The target is a histidine kinase from Pseudomonas.

Target sequence: MTSQRQDLSQQWLALLNDERALLLHAGQHHKKLVDEANALHRAQIINQAELGDLLEQADGALAYAVEALLDEGYGE

Starting minibinder sequence: MFDYYERRKAIPRIPDDEVIAEILAKLLGVEDDPEAEEIILKYLKKTRKDKKLSDSTRTIVRLFSELQDIIDEVEEEQ

Computed backbone of the complex, before any changes:
Amino acid sequence: MTSQRQDLSQQWLALLNDERALLLHAGQHHKKLVDEANALHRAQIINQAELGDLLEQADGALAYAVEALLDEGYGE
Amino acid sequence: MFDYYERRKAIPRIPDDEVIAEILAKLLGVEDDPEAEEIILKYLKKTRKDKKLSDSTRTIVRLFSELQDIIDEVEEEQ
């Protein structure tokens, strides 16, 4: 239980930290982060408060990618 | 430990609706379809009338989530 939770949480964090994938396909990557976080919650690996934290981090990742897009193409 | 919020750039002003719609189309994977961009623009203008838009990046993230949910619902019905 604790070992499986640590492994799956680390896998999710590795997905979050995949900045290359995030910047290439930001919307798709964000959807994957959200889907995987919800799957952890459905499997009772994380509780509702932990799910909220992961979803906030996923939203932060998307915000970061959006700012990169604005910097690249804004005002062209 | 990893915190994208600390890595965010400052955006000093709200982009035009057309720029926001272009970004949303890219995020949704429909940037090659000018009709899709027009639909997104109409949705954005309707939403802006009904909502206070004080942070352009947070607004884009929220609108993306709303539009993605709508798309997911349509795909599930088919």

All structures and changes in binding described here are computational predictions, and none has been confirmed by measurement.

## Round 1: Phe2Asn and Tyr5Trp

Both swaps lie in the binder's N-terminal loop, where Phe2 rests against the target's Asn17 and Tyr5 against its Gly60. Judged against the starting design, the pair confers improved predicted binding, and the variant becomes the current lead.

Asn2 adds a hydrogen bond to Asn17. Trp5 spreads over the target's Glu56, Asp59, Gly60 and Ala63 and hydrogen-bonds to Glu56, including its backbone. The binder's Arg58 also gains a salt bridge to Glu56. A broad indole plausibly suits the flat helix surface left by glycine and alanine, though either swap could account for the gain.

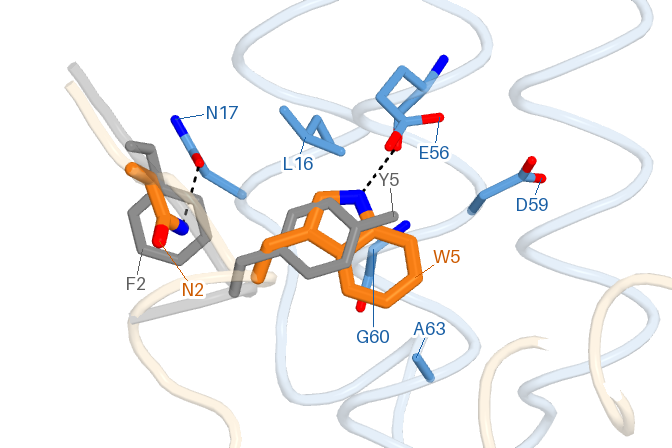
Phe2Asn and Tyr5Trp near the target's Asn17, Glu56, Asp59, Gly60 and Ala63, with old side chains gray, new ones orange and target residues blue. Each close-up shows one of several predicted models, with close polar atoms joined by dashes; the discussion ignores those that don't recur across predictions.

## Round 2: Phe64Met

Phe64, on the binder's third helix, lies against the target's Gly27, His30 and Leu62. The modelled grip of the Phe64Met variant loosens sharply, and the swap is dropped.

The binder can no longer be placed reliably on the target. Methionine is hydrophobic but narrow and flexible, which suggests that this site needs a flat, rigid ring to cover the space beside Gly27.

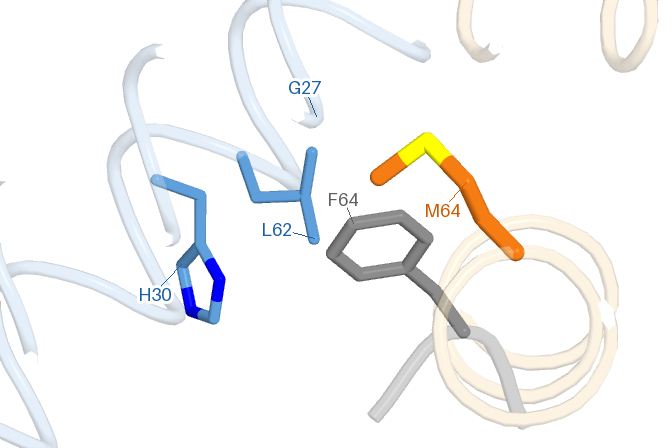
Phe64Met with the target's Gly27, His30 and Leu62.

## Round 3: Tyr4His and Arg8His

In the binder's loop, Tyr4 hydrogen-bonds to the backbone of the target's Leu16 and nestles among Leu16, Leu22, Gly60, Ala61 and Tyr64. The binder's Arg8 forms a salt bridge with the target's Glu67. Here's what the two swaps do: they greatly lower predicted affinity, so neither is kept.

The binder shifts. His4 finds no lasting contact, His8 only grazes Glu67, and Asn2 and Trp5 lose their hydrogen bonds. Histidine is shorter than either original and usually uncharged, so it probably replaces neither well.

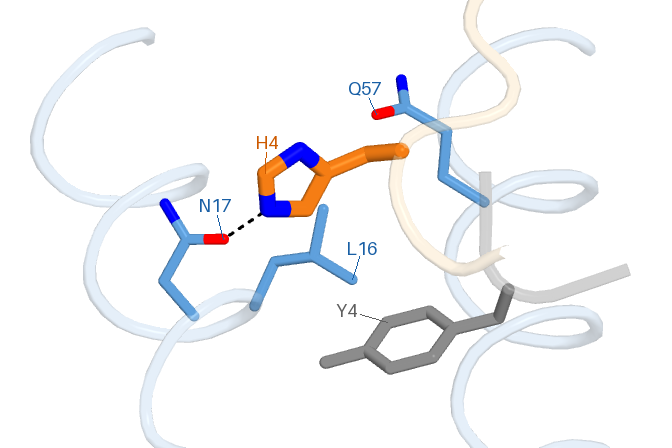
Tyr4His near the target's Leu16, Asn17 and Gln57, with the old binder laid onto the new pose.

## Round 4: Lys9Gln and Phe64Gln

The binder's loop residue Lys9 forms a salt bridge with the target's Asp71 and bonds through its own backbone to Glu67. Phe64 covers the target's Gly27, His30 and Leu62. Together, the swaps may render the binder far less potent at binding, according to the prediction, and both are discarded.

No dependable binding arrangement emerges. Glutamine removes a charge at position 9 and a ring at position 64. Round 2 suggests that losing the ring could be enough, leaving the cost of Lys9Gln unknown.

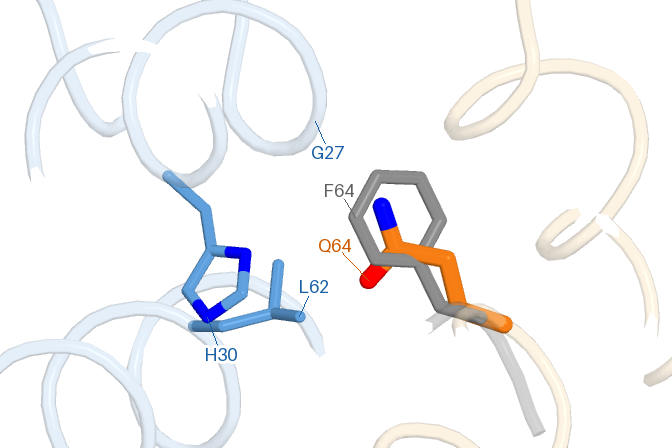
Phe64Gln with the target's Gly27, His30 and Leu62.

## Round 5: Leu27Asn

Leu27, on the binder's first helix, touches the target's Ala26, Gly27 and Leu62. Judged against the current lead, Leu27Asn confers greatly diminished predicted binding and is set aside.

The variant's position on the target becomes uncertain. Asparagine is close to leucine in size, so polarity is the likely problem: its amide would give up water for a surface with few hydrogen-bonding partners.

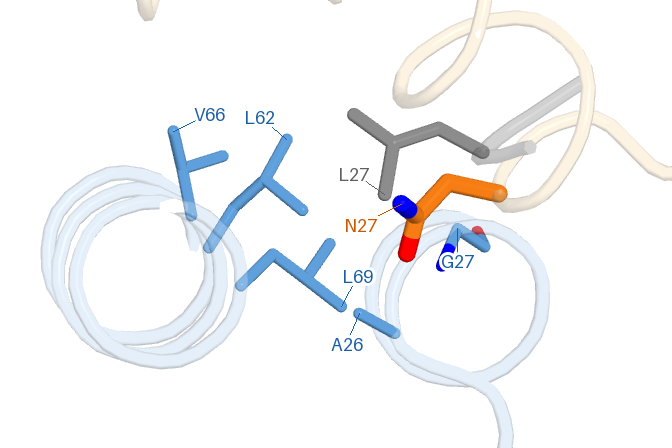
Leu27Asn laid onto the earlier design's pose, near the target's Ala26, Gly27, Leu62, Val66 and Leu69.

## Round 6: Asp72Glu

Asp72, on the binder's third helix, forms a salt bridge with the target's Lys31. The predicted grip of the Asp72Glu variant neither tightens nor loosens appreciably, and the lead keeps aspartate.

The longer Glu72 makes only glancing contact with Lys31, while the binder's Val19 picks up the target's Gly75. The salt bridge may be worth little, as is common for charge pairs at an interface's edge.

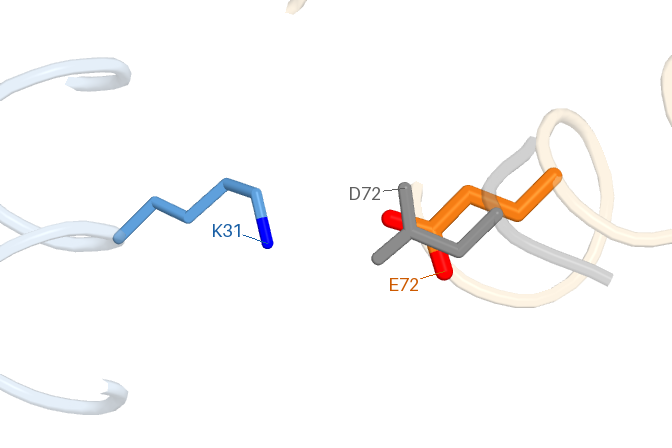
Asp72Glu beside the target's Lys31.

## Round 7: Glu22Lys

Glu22, on the binder's first helix, has no persistent contact with the target. Here's what Glu22Lys does to this binder: it raises predicted affinity, and the variant becomes the current lead.

Lys22 settles against Gly75 in the target's C-terminal tail, and the binder's Val19 reaches Glu76. No new salt bridge appears, but this end of the target is acidic, so reversing the charge probably turns repulsion into a general attraction.

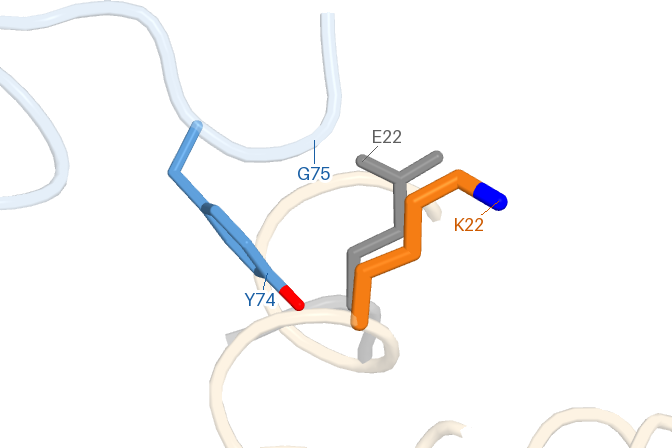
Glu22Lys near the target's Tyr74 and Gly75.

## Round 8: Ile23Trp and Asp72Trp

Ile23, on the binder's first helix, sits against the target's Val66 and Leu70, while Asp72 pairs with the target's Lys31. By prediction, the two tryptophans may render the binder much less potent at binding, and neither is kept.

The model finds no convincing fit. Since the Lys31 bridge seemed dispensable in round 6, crowding at position 23 is the likelier cause, although a bulky residue at 72 could also interfere.

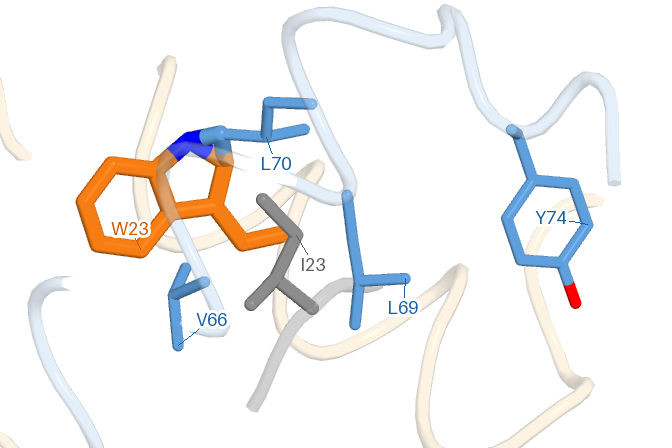
Ile23Trp among the target's Val66, Leu69, Leu70 and Tyr74.

## Round 9: Lys26His

Lys26, on the binder's first helix, lies along the target's Leu69 and Tyr74. Judged against the current lead, Lys26His confers improved predicted binding and is carried forward.

His26 keeps both neighbours and adds a hydrogen bond to Tyr74, although the binder's Ile23 loses touch with Val66. A compact ring with polar nitrogens seems to suit this partly hydrophobic, partly polar spot better than a flexible charged chain.

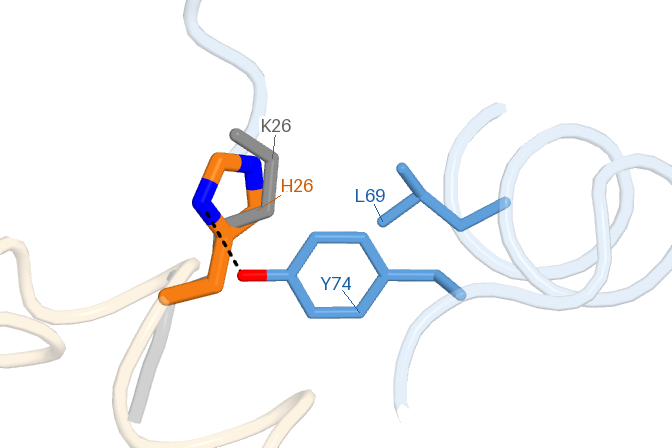
Lys26His with the target's Leu69 and Tyr74.

## Round 10: Tyr4Phe

This swap removes only the hydroxyl from the binder's Tyr4, which bonds to the backbone of the target's Leu16 and sits among Leu22, Gly60, Ala61 and Tyr64. The modelled grip of the variant loosens, so tyrosine stays.

Phe4 holds no stable contact despite keeping the ring, and neighbouring Trp5 loses its hold on the target's Glu56. The hydroxyl appears to fix the ring in place and thereby position this stretch of loop.

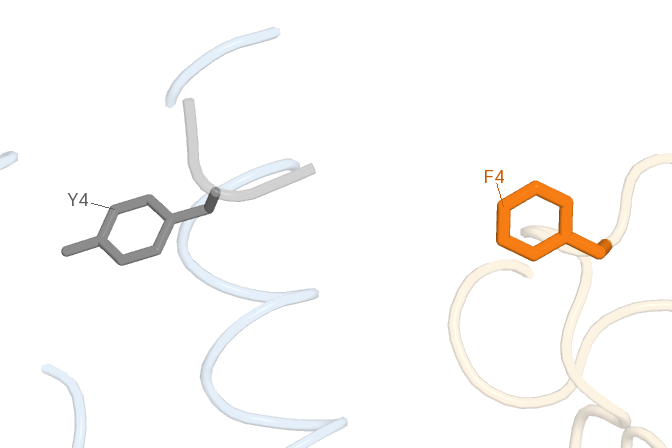
Tyr4Phe, with the old binder laid onto the new pose and no target residue close enough to be drawn.

## Round 11: Tyr4Phe and Thr57Ala

The binder again gives up the hydroxyl that ties Tyr4 to the target's Leu16. It also trims Thr57, a third-helix residue hydrogen-bonded to the target's Glu67. Here's what the pair does: it lowers predicted affinity, and the lead stands.

Phe4 disengages and Trp5 leaves Glu56, as before. Ala57 touches the target's Ala63, Val66 and Glu67 without a hydrogen bond, and the binder's Asp55 comes close to the like-charged Glu67. Tyr4Phe could explain the loss alone, and alanine does not rescue it.

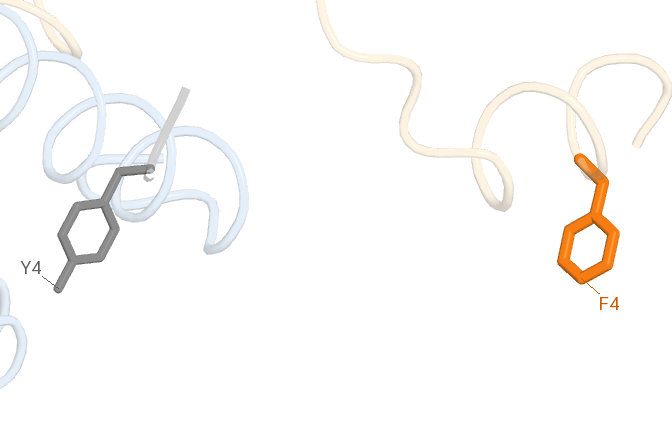
Tyr4Phe from the paired swap, with the old binder laid onto the new pose and no target residue near enough to draw.

## Round 12: Ile11Arg and Phe64Tyr

The binder's loop residue Ile11 leans on the target's Glu67, and Phe64 meets its Gly27, His30 and Leu62. These swaps may render the binder less potent in predicted binding than the current lead, and they are not adopted.

Arg11 forms salt bridges with Glu67 and Asp71, and Tyr64 hydrogen-bonds to the backbone of Gly27. These contacts look favorable and do not explain the decline. Arg11 may compete with the binder's Arg8 and Lys9, which already engage the same acids.

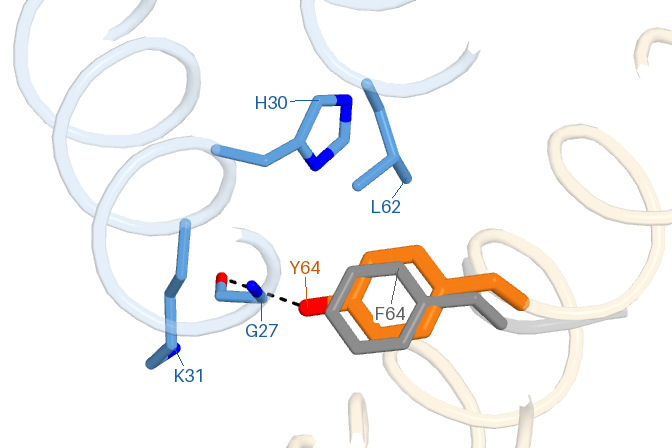
Phe64Tyr with the target's Gly27, His30, Lys31 and Leu62.

## Round 13: Phe64Tyr and Ser65Arg

Next to Phe64 and its patch around the target's Gly27, the binder's Ser65 just brushes the target's His30 and Asp59. Judged against the current lead, Phe64Tyr with Ser65Arg confers diminished predicted binding, so the pair is dropped.

Tyr64 keeps the ring's contacts and bonds to the Gly27 backbone. Arg65 lies against His30 and forms a salt bridge with Asp59. The contacts again leave the loss unexplained, though confining and desolvating an arginine can cost more than its bridge returns.

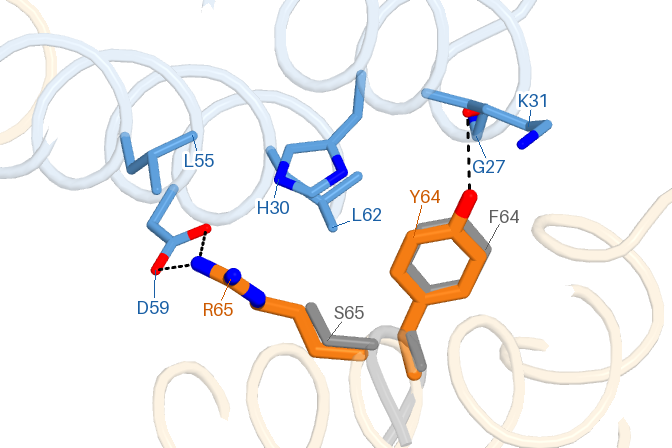
Phe64Tyr and Ser65Arg near the target's Gly27, His30, Asp59 and Leu62.

## Round 14: Tyr4Ser and Ile23Thr

The binder's Tyr4 occupies the site between the target's Leu16 and Tyr64, and Ile23 touches the target's Leu70. The predicted grip of the double variant loosens severely, and both swaps are discarded.

No trustworthy placement remains. Serine's hydroxyl is probably too close to the main chain to stand in for tyrosine's, and threonine makes a hydrophobic contact smaller and more polar. Their separate costs cannot be told apart here.

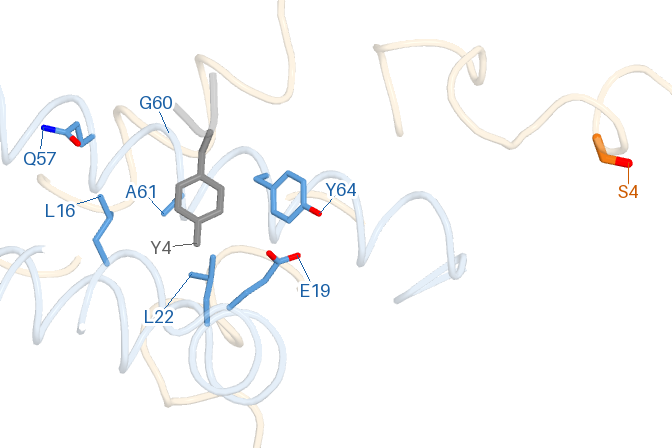
Tyr4Ser laid onto the earlier design's pose, near the target's Leu16, Leu22, Gly60, Ala61 and Tyr64.

## Round 15: Phe64Tyr

This time the only change is a hydroxyl on the binder's Phe64, over the target's Gly27, His30 and Leu62. Here's what Phe64Tyr does: it leaves predicted affinity about unchanged, and the lead retains phenylalanine.

Tyr64 preserves those contacts and bonds to the Gly27 backbone, perhaps just repaying the hydroxyl's lost water. Either ring seems acceptable, which points to the arginine swaps as the likely liabilities in rounds 12 and 13.

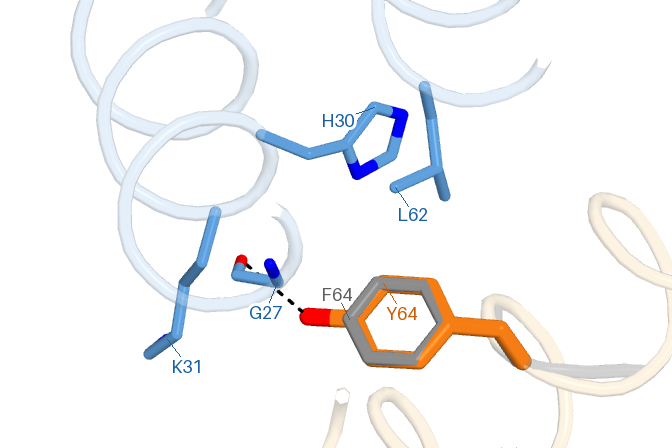
Phe64Tyr beside the target's Gly27, His30, Lys31 and Leu62.

## Round 16: Tyr4Ser and Lys22Arg

The binder's Tyr4 ties the loop to the target's Leu16 and nearby residues, while Lys22 rests on the target's Gly75. The prediction is that these swaps may render the binder less potent at binding, and neither is carried forward.

Ser4 loses its footing, and Trp5 again lets go of Glu56. Arg22 adds a hydrogen bond to the Gly75 backbone, and the binder's Arg13 touches the target's Leu70. The missing tyrosine probably outweighs any benefit. The drop is milder than in round 14, hinting that Ile23Thr did harm there.

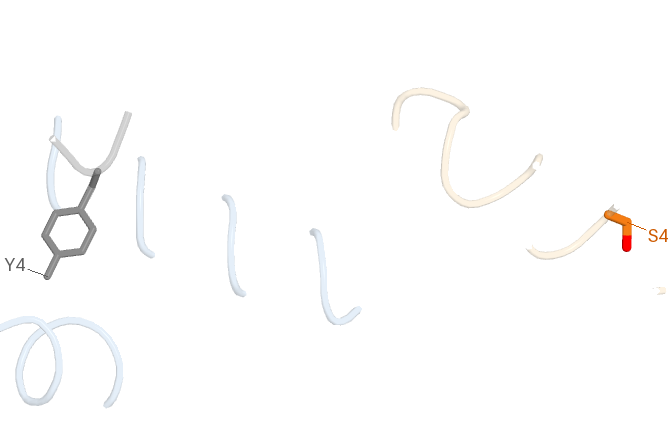
Tyr4Ser, with the old binder laid onto the new pose and no target residue within drawing range.

## Round 17: Val19Leu and Ile60Arg

Val19, on the binder's first helix, touches the target's Gly75 and Glu76, and Ile60, on the third, touches its Val66. Judged against the current lead, the pair confers greatly diminished predicted binding and is rejected.

The model cannot settle on a bound position. Placing a long, charged arginine against Val66 seems more disruptive than enlarging valine beside the tail, but neither swap is tested alone.

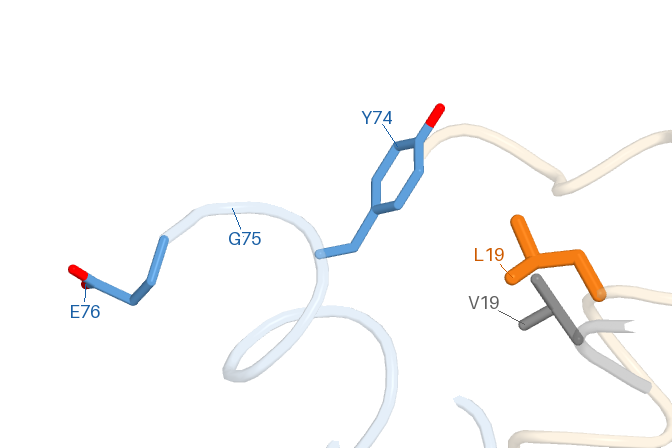
Val19Leu near the target's Tyr74, Gly75 and Glu76.

## Round 18: Trp5Tyr and His26Lys

These swaps restore two of the binder's starting residues. Trp5 spans the target's Glu56, Asp59, Gly60 and Ala63, while His26 touches its Leu69 and hydrogen-bonds to Tyr74. The modelled grip of the variant loosens, so tryptophan and histidine stay.

Tyr5 still bonds to the Glu56 backbone but covers only Gly60, and the bridge from the binder's Arg58 to Glu56 disappears. Lys26 lacks the bond to Tyr74. The result agrees with rounds 1 and 9, though it does not isolate the value of Trp5.

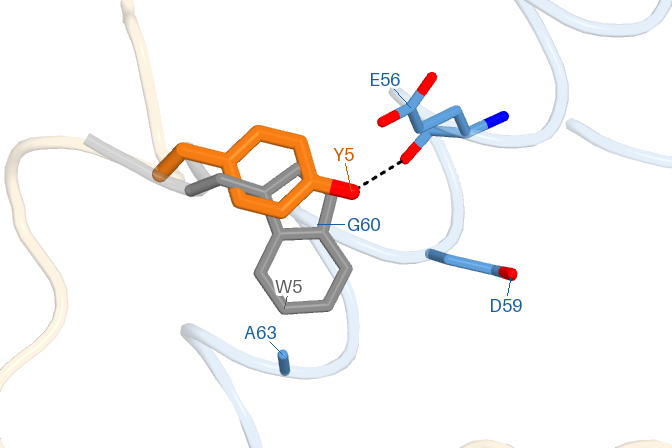
Trp5Tyr with the target's Glu56, Asp59, Gly60 and Ala63.

## Round 19: Ile23Ala and Arg58Lys

The binder's Ile23 meets the target's Leu70, and Arg58, on the third helix, forms a salt bridge with the target's Glu56. Here's what the two swaps do: they sharply lower predicted affinity, and the lead is unchanged.

The complex no longer takes a well-defined form. Lysine preserves the charge at 58, whereas alanine removes most of a hydrophobic side chain. Position 23 is therefore the stronger suspect, though every swap there has come with a second change.

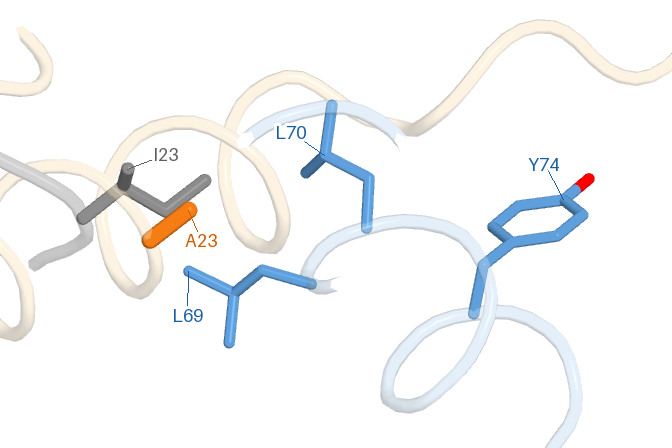
Ile23Ala near the target's Leu69, Leu70 and Tyr74.

## The final design

The best design overall is the lead from round 9, carrying Phe2Asn, Tyr5Trp, Glu22Lys and Lys26His. It is predicted to bind far better than the starting design, and its interface is modelled with confidence.

Final sequence: MNDYWERRKAIPRIPDDEVIAKILAHLLGVEDDPEAEEIILKYLKKTRKDKKLSDSTRTIVRLFSELQDIIDEVEEEQ

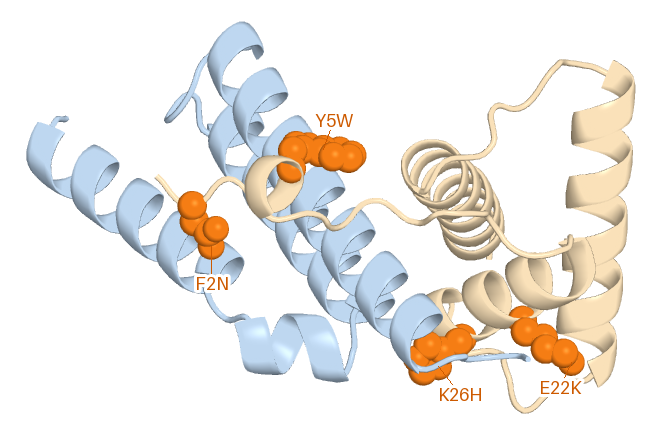
The whole final complex, with the target pale blue, the binder pale orange and the side chains that differ from the start as orange spheres.

## What the target wants

The predictions favor a hydrophobic centre, with leucine at binder position 27 and an aromatic ring at 64 facing the target's Gly27 and Leu62. Paired swaps suggest keeping isoleucine at binder positions 23 and 60, against the target's Leu70 and Val66. In the binder's loop, the predictions favor tyrosine at 4, with both ring and hydroxyl, supported by Asn2 and Trp5 as a pair. Facing the target's acidic tail, they favor lysine at 22 and a hydrogen-bonding histidine at 26.

The changes to avoid are polar or charged side chains in the hydrophobic centre, large changes in size at 23, and loss of the ring at 64 or the hydroxyl at 4. The binder's Arg8 and Lys9 already pair with the target's Glu67 and Asp71, and variants adding arginine at 11 or 65 are predicted to bind less well despite their new salt bridges.